# Editing a nanobody against a DPANN acylphosphatase

Our target was an acylphosphatase from the DPANN group.

Target sequence: MRRVKVIIYGDVQGKYFRAGIKEKALFLDLNGYVKNNDDGSVTAILEGDDADIEEMIEFCKEGVRGASVDDVEVIEQDFKEEFDDFEIRY

Starting nanobody, numbered sequentially along the chain: QVKLEESGGGLVQAGGSLRLSCAASGSVSLIFSMGWFRQAPGKEREFVADILMITGVTYYADSVKGRFTIYRDNYKNTVYLQMNSLKPEDTAVYYCNAVTFHNFKQYWGQGTQVTVSS

Backbone model:
């Protein structure tokens, strides 16, 4: 079990992008949340299995329809088992 | 592999309604979204509507918003497009589309003709 903070840069704050991230997180059984940041980037907090987190990171790099991803930053965090679902935060 | 089978097209008078169906088979658990595109003679294929298969979130082209409704039957992996208040401008071949979670690979149905007469 692992925890990462993912920061996604680009044209990524359309309504499709966070919905797509939630869809993939539910598919992978990852917990956490995704939100828009004030600077135009998107943050996702991911808790789960290492292989599933790596697959989510690759999904973020590909970009969901209507988004253009310029860069993805991954920050390792201590696993906390903080979440039991995945949600869009506003 | 995903296979898509469309049905429900036909001829209808302006103001009428049709319901399109698209049944997915094969690796259906890998489907991220299903939806509809359409192509009129001499025009490029255009997006109509789609639905995310786990959460049920829907999206519509502006030209059909309020008239068309996309919905799904979860356990049969079938999506429907209810088309109301049809206009001659809606005349096109309608294609079912599925997008998978892996690399956003796309699958297409054969198309079903919708013809709206005045």
């Amino acid at each position: 079990m692992r925890r990462v903070k993912v920061i996604i840069y680009g044209d990524v704050q359309g309504k499709y992008f966070r919905a797509g991230i939630k869809e993939k997180a539910l598919f992978l059984d990852l917990n956490g949340y995704v939100k828009n940041n004030d600077d135009g980037s998107v943050t996702a907090i991911l808790e789960g299995d290492d292989a599933d987190i790596e697959e989510m990171i690759e999904f973020c790099k590909e970009g969901v329809r209507g988004a253009s991803v310029d860069d993805v930053e991954v920050i390792e965090q201590d696993f906390k088992e903080e979440f039991d679902d995945f949600e869009i935060r506003y | 592999q995903v296979k898509l089978e469309e049905s429900g097209g036909g001829l209808v008078q302006a103001g009428g309604s049709l319901r399109l169906s698209c049944a997915a088979s094969g690796s259906v658990s890998l489907i991220f979204s299903m939806g509809w595109f359409r192509q009129a003679p001499g025009k490029e294929r255009e997006f109509v509507a789609d639905i995310l298969m786990i959460t049920g979130v829907t999206y519509y082209a502006d030209s059909v918003k309020g008239r068309f409704t996309i919905y799904r039957d979860n356990y049969k992996n079938t999506v429907y497009l209810q088309m109301n208040s049809l206009k001659p401008e809606d005349t096109a071949v309608y294609y079912c589309n599925a997008v998978t979670f892996h690399n956003f690979k796309q699958y297409w149905g054969q198309g079903t003709q919708v013809t709206v007469s005045s």

Every structure here, and every effect on binding, was a computer prediction rather than a measurement.

## S33N

The S33N variant showed essentially unchanged predicted binding. Ser33, in the binder's CDR1, had only grazed the target's Arg65, and asparagine brushed both Arg65 and Tyr16. Neither small polar side chain seemed to contribute much, so the starting nanobody remained our working design.

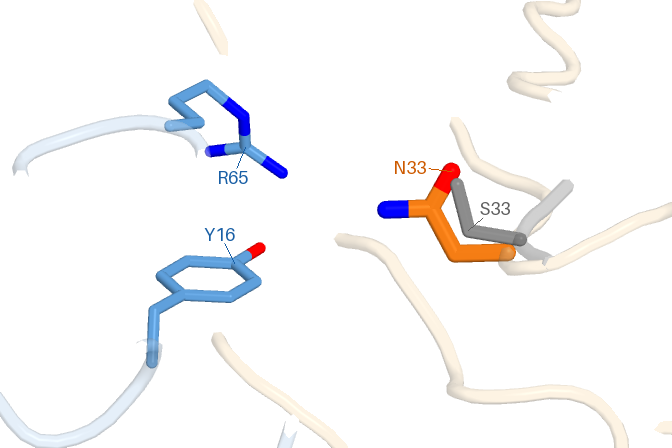
S33N, with the old side chain in gray, the new one in orange, and the target's Tyr16 and Arg65 in blue. These views use one predicted model apiece and draw its polar contacts as dashes; some don't hold up in repeat predictions, and the text doesn't count them.

## F32I

Next door came F32I, and the computed verdict was a large loss. The binder's Phe32 had rested against the target's Gly20, Glu23 and Phe59. With isoleucine, the complex could not be modelled reliably, so we had no new contacts to read. A branched aliphatic side chain probably could not stand in for a broad, flat ring. We kept Phe32.

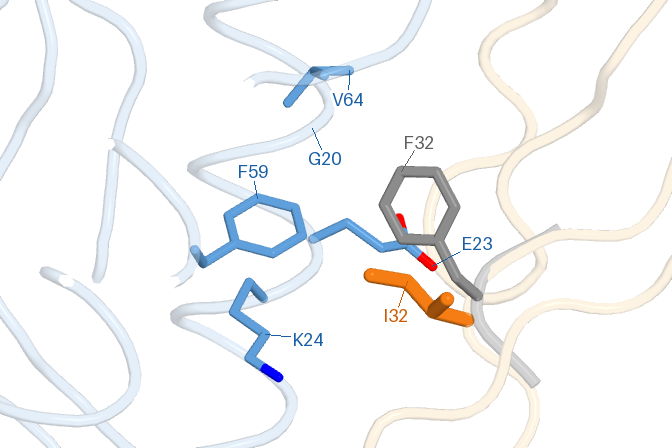
F32I beside the target's Gly20, Glu23, Lys24, Phe59 and Val64.

## F101D

F101D modified the binder's CDR3, and predicted affinity fell sharply. Phe101 had packed against the target's Glu23, Lys24 and Phe27, with a backbone hydrogen bond to Lys24. Aspartate kept that bond and even added a salt bridge to Lys24, but it let go of Glu23 and sat near the target's Glu55. The binder's Leu30 also left Phe27. Charge repulsion and the missing ring plausibly outweighed the salt bridge, and the edit was dropped.

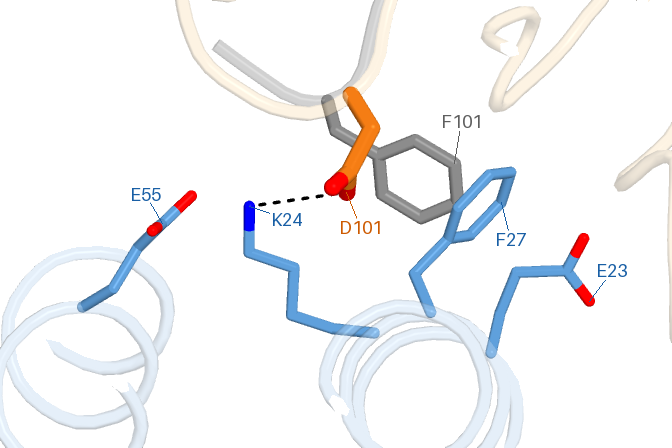
F101D among the target's Glu23, Lys24, Phe27 and Glu55.

## D50Y+L52F

Where D50Y+L52F was made in CDR2, predicted affinity slipped. The binder's Asp50 had touched and hydrogen-bonded to the target's Tyr16 and formed a salt bridge with Arg65; tyrosine merely leaned on Arg65. Meanwhile, Phe52 added the target's Gly20 to leucine's contacts with Ala19 and Glu23, and the binder's Asn97 gained a hydrogen bond to Arg65.

Losing the aspartate's polar contacts was a plausible cause, though this design alone could not separate the two edits. We set the pair aside.

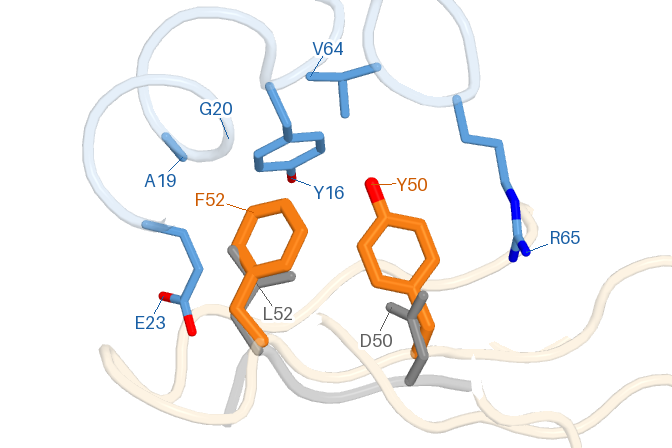
D50Y+L52F facing the target's Tyr16, Ala19, Gly20, Glu23, Val64 and Arg65.

## M53R

Now, when it came to M53R, predicted binding stayed about where it was. This CDR2 position held the target's Glu23 through a backbone hydrogen bond, which arginine supplied just as methionine had. The new charge found no salt bridge, and the binder's Leu30 lost contact with the target's Phe27 at no apparent cost. Met53 stayed.

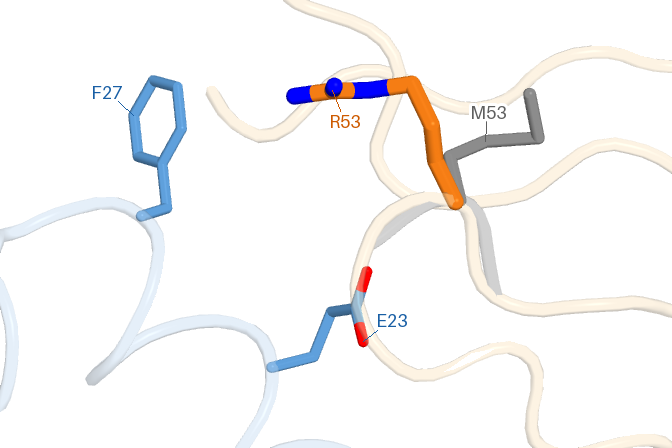
M53R near the target's Glu23 and Phe27.

## I54S+Y59D

With I54S+Y59D applied, predicted binding went down a long way. In the binder's CDR2, Ile54 had covered the target's Glu23, Leu26 and Phe27 while its backbone bonded to Glu23, and Tyr59 had lain against Lys15 and Tyr16. The variant gave no trustworthy arrangement of the complex. Both edits stripped away nonpolar surface, so either or both could have been responsible, and neither was kept.

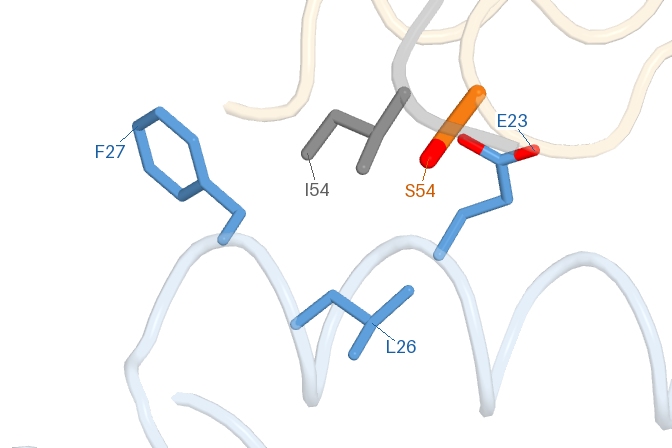
I54S beside the target's Glu23, Leu26 and Phe27.

## F32N+Y59R

The F32N+Y59R variant showed much poorer predicted binding. Where the binder's Phe32 had met three target residues, asparagine only skimmed Glu23. Arginine at binder position 59 kept tyrosine's contact with the target's Tyr16 but lost Lys15. It hydrogen-bonded to the backbone of the target's Arg65, bringing two positive charges together. The earlier F32I result made the lost ring a suspect, though repulsion may have added to the damage. The working design stood.

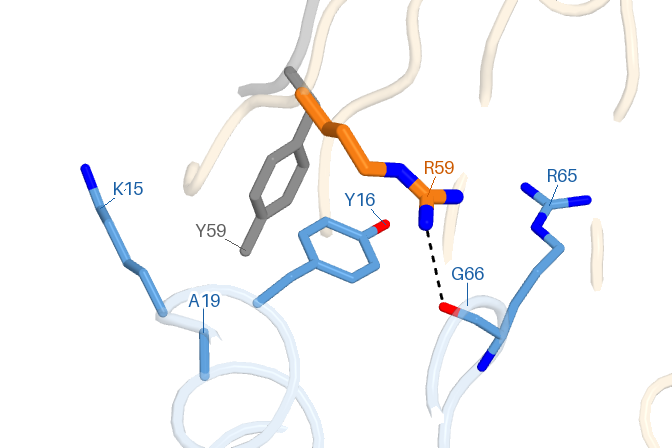
Y59R among the target's Lys15, Tyr16, Ala19, Arg65 and Gly66.

## L52F+F101H

For L52F+F101H, the computed verdict was a gain. The binder's Phe52 spread across the target's Tyr16, Ala19, Gly20 and Glu23, where leucine had reached only Ala19 and Glu23. Glycine has no side chain, so it can leave room for a ring to lie close to a helix. The binder's His101 gave up Glu23 but kept the packing on Lys24 and Phe27 and the backbone bond to Lys24.

Elsewhere, the binder's Tyr59 traded the target's Lys15 for Arg65, and Phe32 came off Gly20. Neither edit could claim the credit alone, although D50Y now looked the likelier culprit in the earlier pair. Both edits entered the working design.

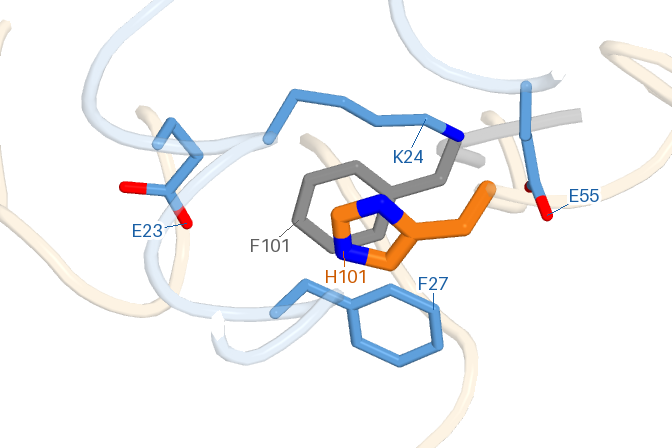
F101H among the target's Glu23, Lys24, Phe27 and Glu55.

## F104M

F104M took us further along CDR3, and predicted affinity rose. In the working design, Phe104 had touched the target's Phe59 and Glu62; methionine touched only Phe59. A flexible, nonpolar side chain may have settled more comfortably against that ring, but the contacts alone did not explain the gain. We carried Met104 forward.

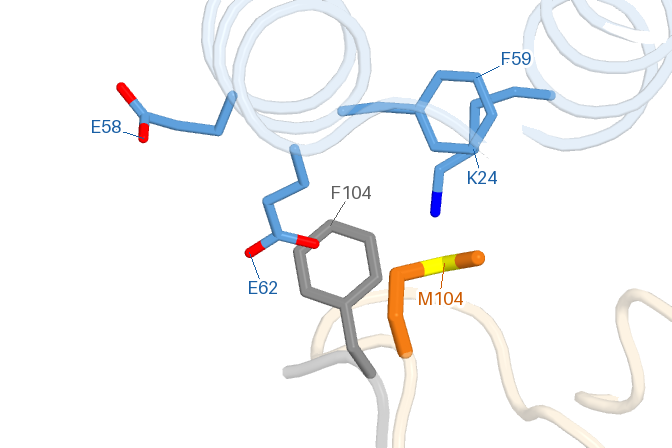
F104M near the target's Lys24, Glu58, Phe59 and Glu62.

## S29G

Where S29G was made, predicted affinity was more or less preserved. Ser29, in the binder's CDR1, had made only glancing contact with the target's Phe27, and glycine did the same. The hydroxyl apparently mattered little, and we left the serine in place.

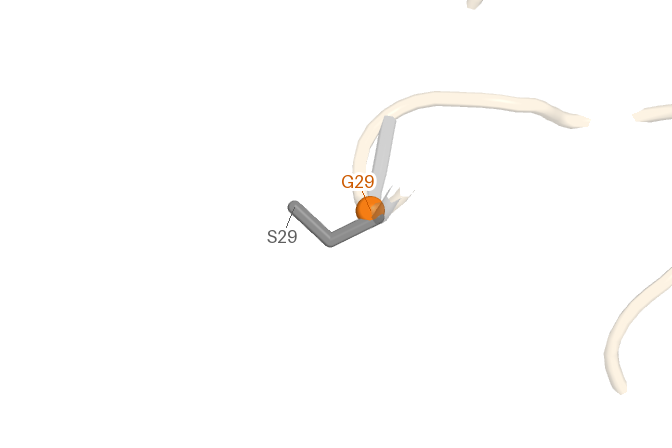
S29G, with no target residue near enough to be drawn.

## S33H

As for S33H, predicted binding got better. Neither serine nor histidine made a lasting contact with the target from this CDR1 position. Yet the neighboring Phe32 gained packing on the target's Lys24, while the binder's Asp50 lost its salt bridge to Arg65. Asparagine had made no difference here in the starting nanobody, so perhaps the bulkier ring helped indirectly, by shaping the loop. His33 joined the working design.

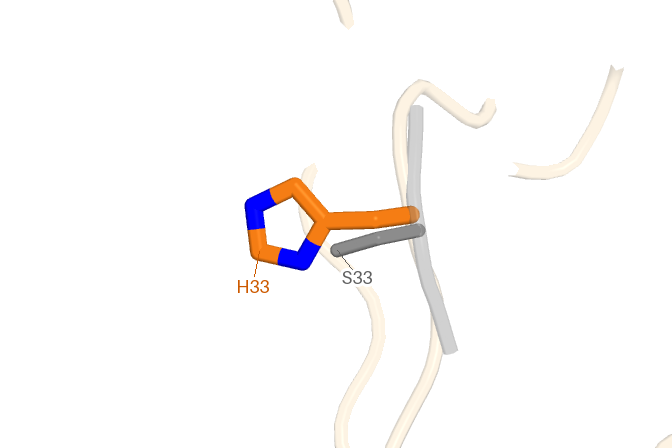
S33H, with no target residue lying within drawing distance.

## H101Y

When H101Y was applied, predicted binding went down steeply. By now the binder's His101 was hydrogen-bonding to the target's Lys24 through its side chain, as well as packing on Lys24 and Phe27. Tyrosine kept the packing and reached Leu28, but bonded to Lys24 through its backbone instead.

The binder's Leu30 and His102 both left the target's Phe27 as Phe32 moved onto it, and Asp50 exchanged its bond to Tyr16 for the Arg65 salt bridge. The larger ring may have unsettled its neighbors. We kept histidine.

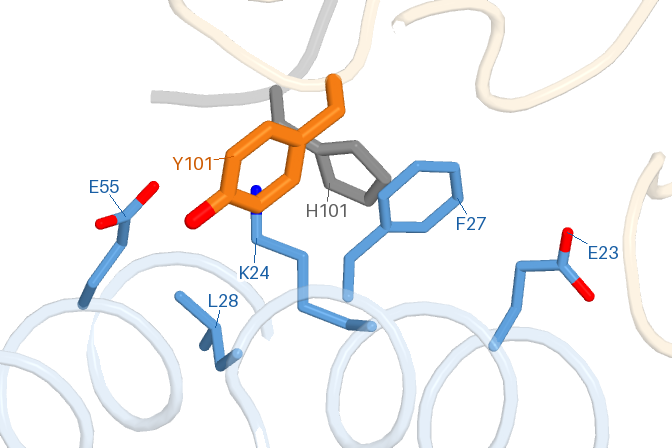
H101Y among the target's Glu23, Lys24, Phe27, Leu28 and Glu55.

## H101V

The H101V variant showed poorer predicted binding, though the drop was smaller than with tyrosine. Valine still packed on the target's Lys24 and Phe27, but it too offered only a backbone hydrogen bond. Again the binder's Phe32 replaced Leu30 on Phe27 and Asp50 switched from Tyr16 to Arg65, while the framework's Phe37 lost Arg65.

Since a smaller residue also fared worse, bulk could not be the whole story. Histidine's combination of a compact ring and hydrogen bonding seemed to suit this spot, and it stayed.

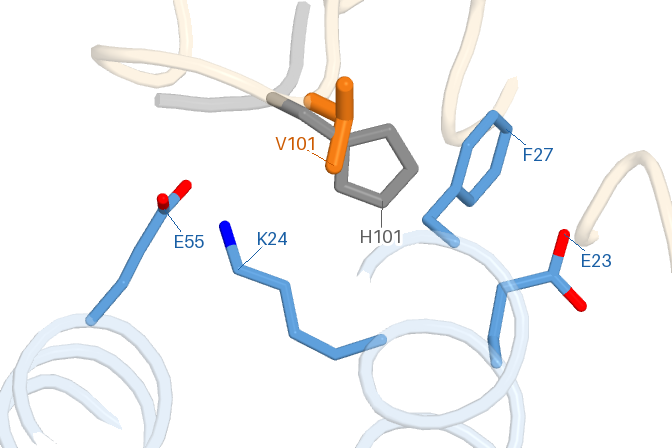
H101V beside the target's Glu23, Lys24, Phe27 and Glu55.

## F52R

Back in CDR2 came F52R, and the computed verdict was a heavy loss. Of the target residues under the binder's Phe52, namely Tyr16, Ala19, Gly20 and Glu23, arginine retained only Glu23, and it formed no salt bridge there. The binder's Val57 lost Ala19, Phe37 lost Arg65, and Asp50 again swapped Tyr16 for Arg65. New contacts from the binder's Tyr59 to Lys15 did not compensate. This patch appeared to want nonpolar cover, so Phe52 remained.

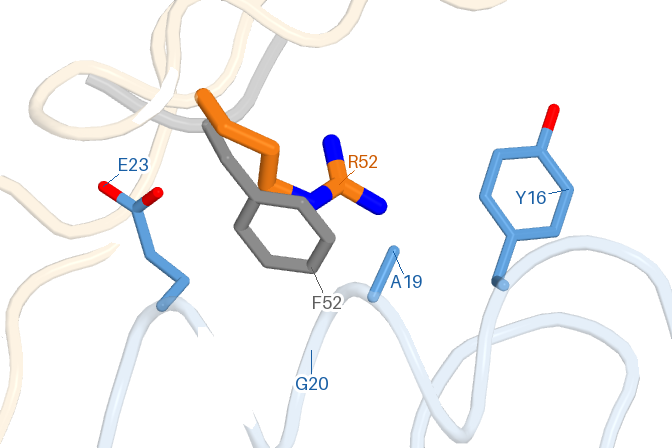
F52R facing the target's Tyr16, Ala19, Gly20 and Glu23.

## D50K

D50K reversed a charge in CDR2, and predicted affinity fell markedly. Lysine touched the target's Tyr16 but did not reproduce aspartate's hydrogen bond to it. The binder's Phe32, Phe37 and Phe52 lost their contacts with Lys24, Arg65 and Tyr16, respectively, although its Tyr59 regained Lys15. As with D50Y, the result suggested that a short hydrogen-bond acceptor belonged here. We kept Asp50.

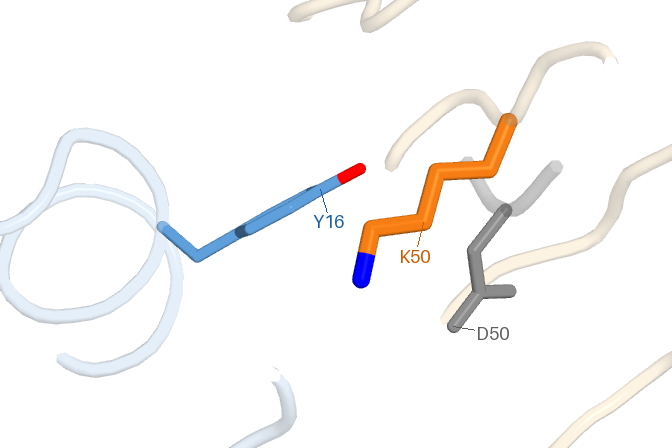
D50K beside the target's Tyr16.

## T58G

Where T58G was made, predicted affinity held roughly level. Threonine and glycine at this CDR2 position both just brushed the target's Tyr16. The binder's Phe37 came off Arg65 and its Met104 came off the target's Phe59, so not every lost contact carried a visible penalty. The edit was not adopted.

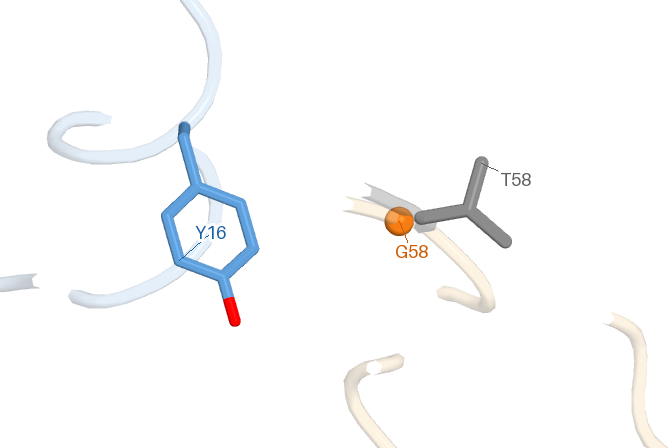
T58G near the target's Tyr16.

## M53I

And with M53I, predicted binding stayed about the same. Isoleucine, like methionine and arginine, made the backbone hydrogen bond from CDR2 to the target's Glu23. The main chain seemed to do the work at this position, and the working design kept Met53.

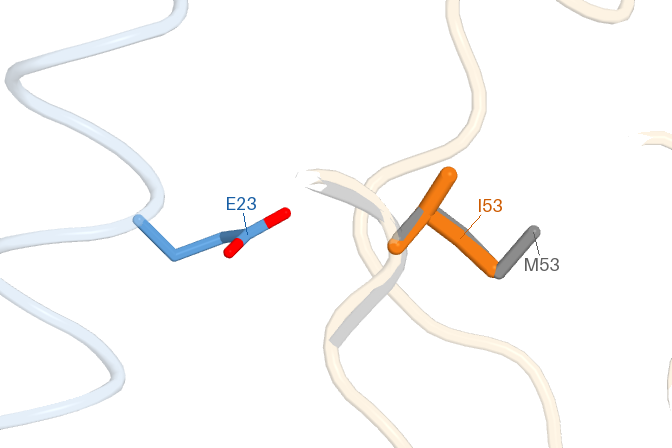
M53I beside the target's Glu23.

## The final design: S33H+L52F+F101H+F104M

The best design overall carried S33H+L52F+F101H+F104M. It was predicted to bind far better than the starting nanobody, and its interface was modelled with confidence.

Final sequence: QVKLEESGGGLVQAGGSLRLSCAASGSVSLIFHMGWFRQAPGKEREFVADIFMITGVTYYADSVKGRFTIYRDNYKNTVYLQMNSLKPEDTAVYYCNAVTHHNMKQYWGQGTQVTVSS

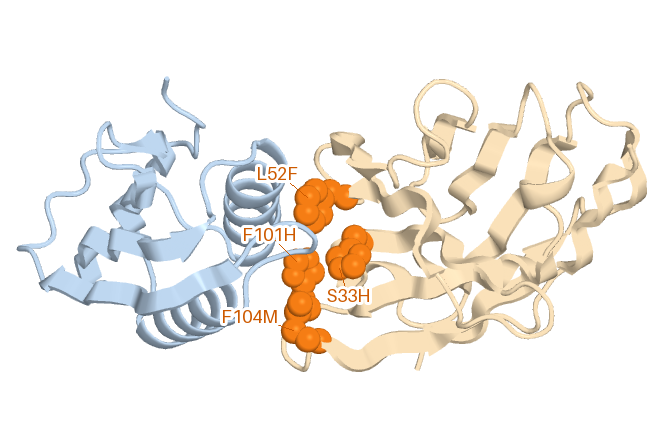
The final complex, with the target in pale blue, the binder in pale orange and the edited side chains as orange spheres.

So what did this target want? The predictions favored nonpolar cover over its helical surface. On the binder, that meant Phe32 against the target's Glu23, Lys24 and Phe59, and Phe52 across Tyr16, Ala19, Gly20 and Glu23. Methionine was preferred to phenylalanine at binder position 104, facing the target's Phe59. The binder's Ile54 covered Leu26 and Phe27, and its Tyr59 lay on Tyr16 and Arg65, though those two were only changed in paired edits.

The predictions also favored well-placed hydrogen bonds: from the binder's Asp50 to the target's Tyr16, and from its compact His101 to Lys24. The backbone of binder residues 53 to 55 and the Thr55 side chain held the target's Glu23, while the binder's His102 bonded to Glu55, although Thr55 and His102 were never varied. Histidine was favored at binder position 33 without steady contact of its own, and positions 29, 53 and 58 tolerated the edits tried.

The things to avoid, by these predictions, were removing the ring at binder position 32, putting arginine at 52, replacing Asp50, and using aspartate, tyrosine or valine at 101. Salt bridges were a poor guide, since several designs gained one and still lost predicted affinity.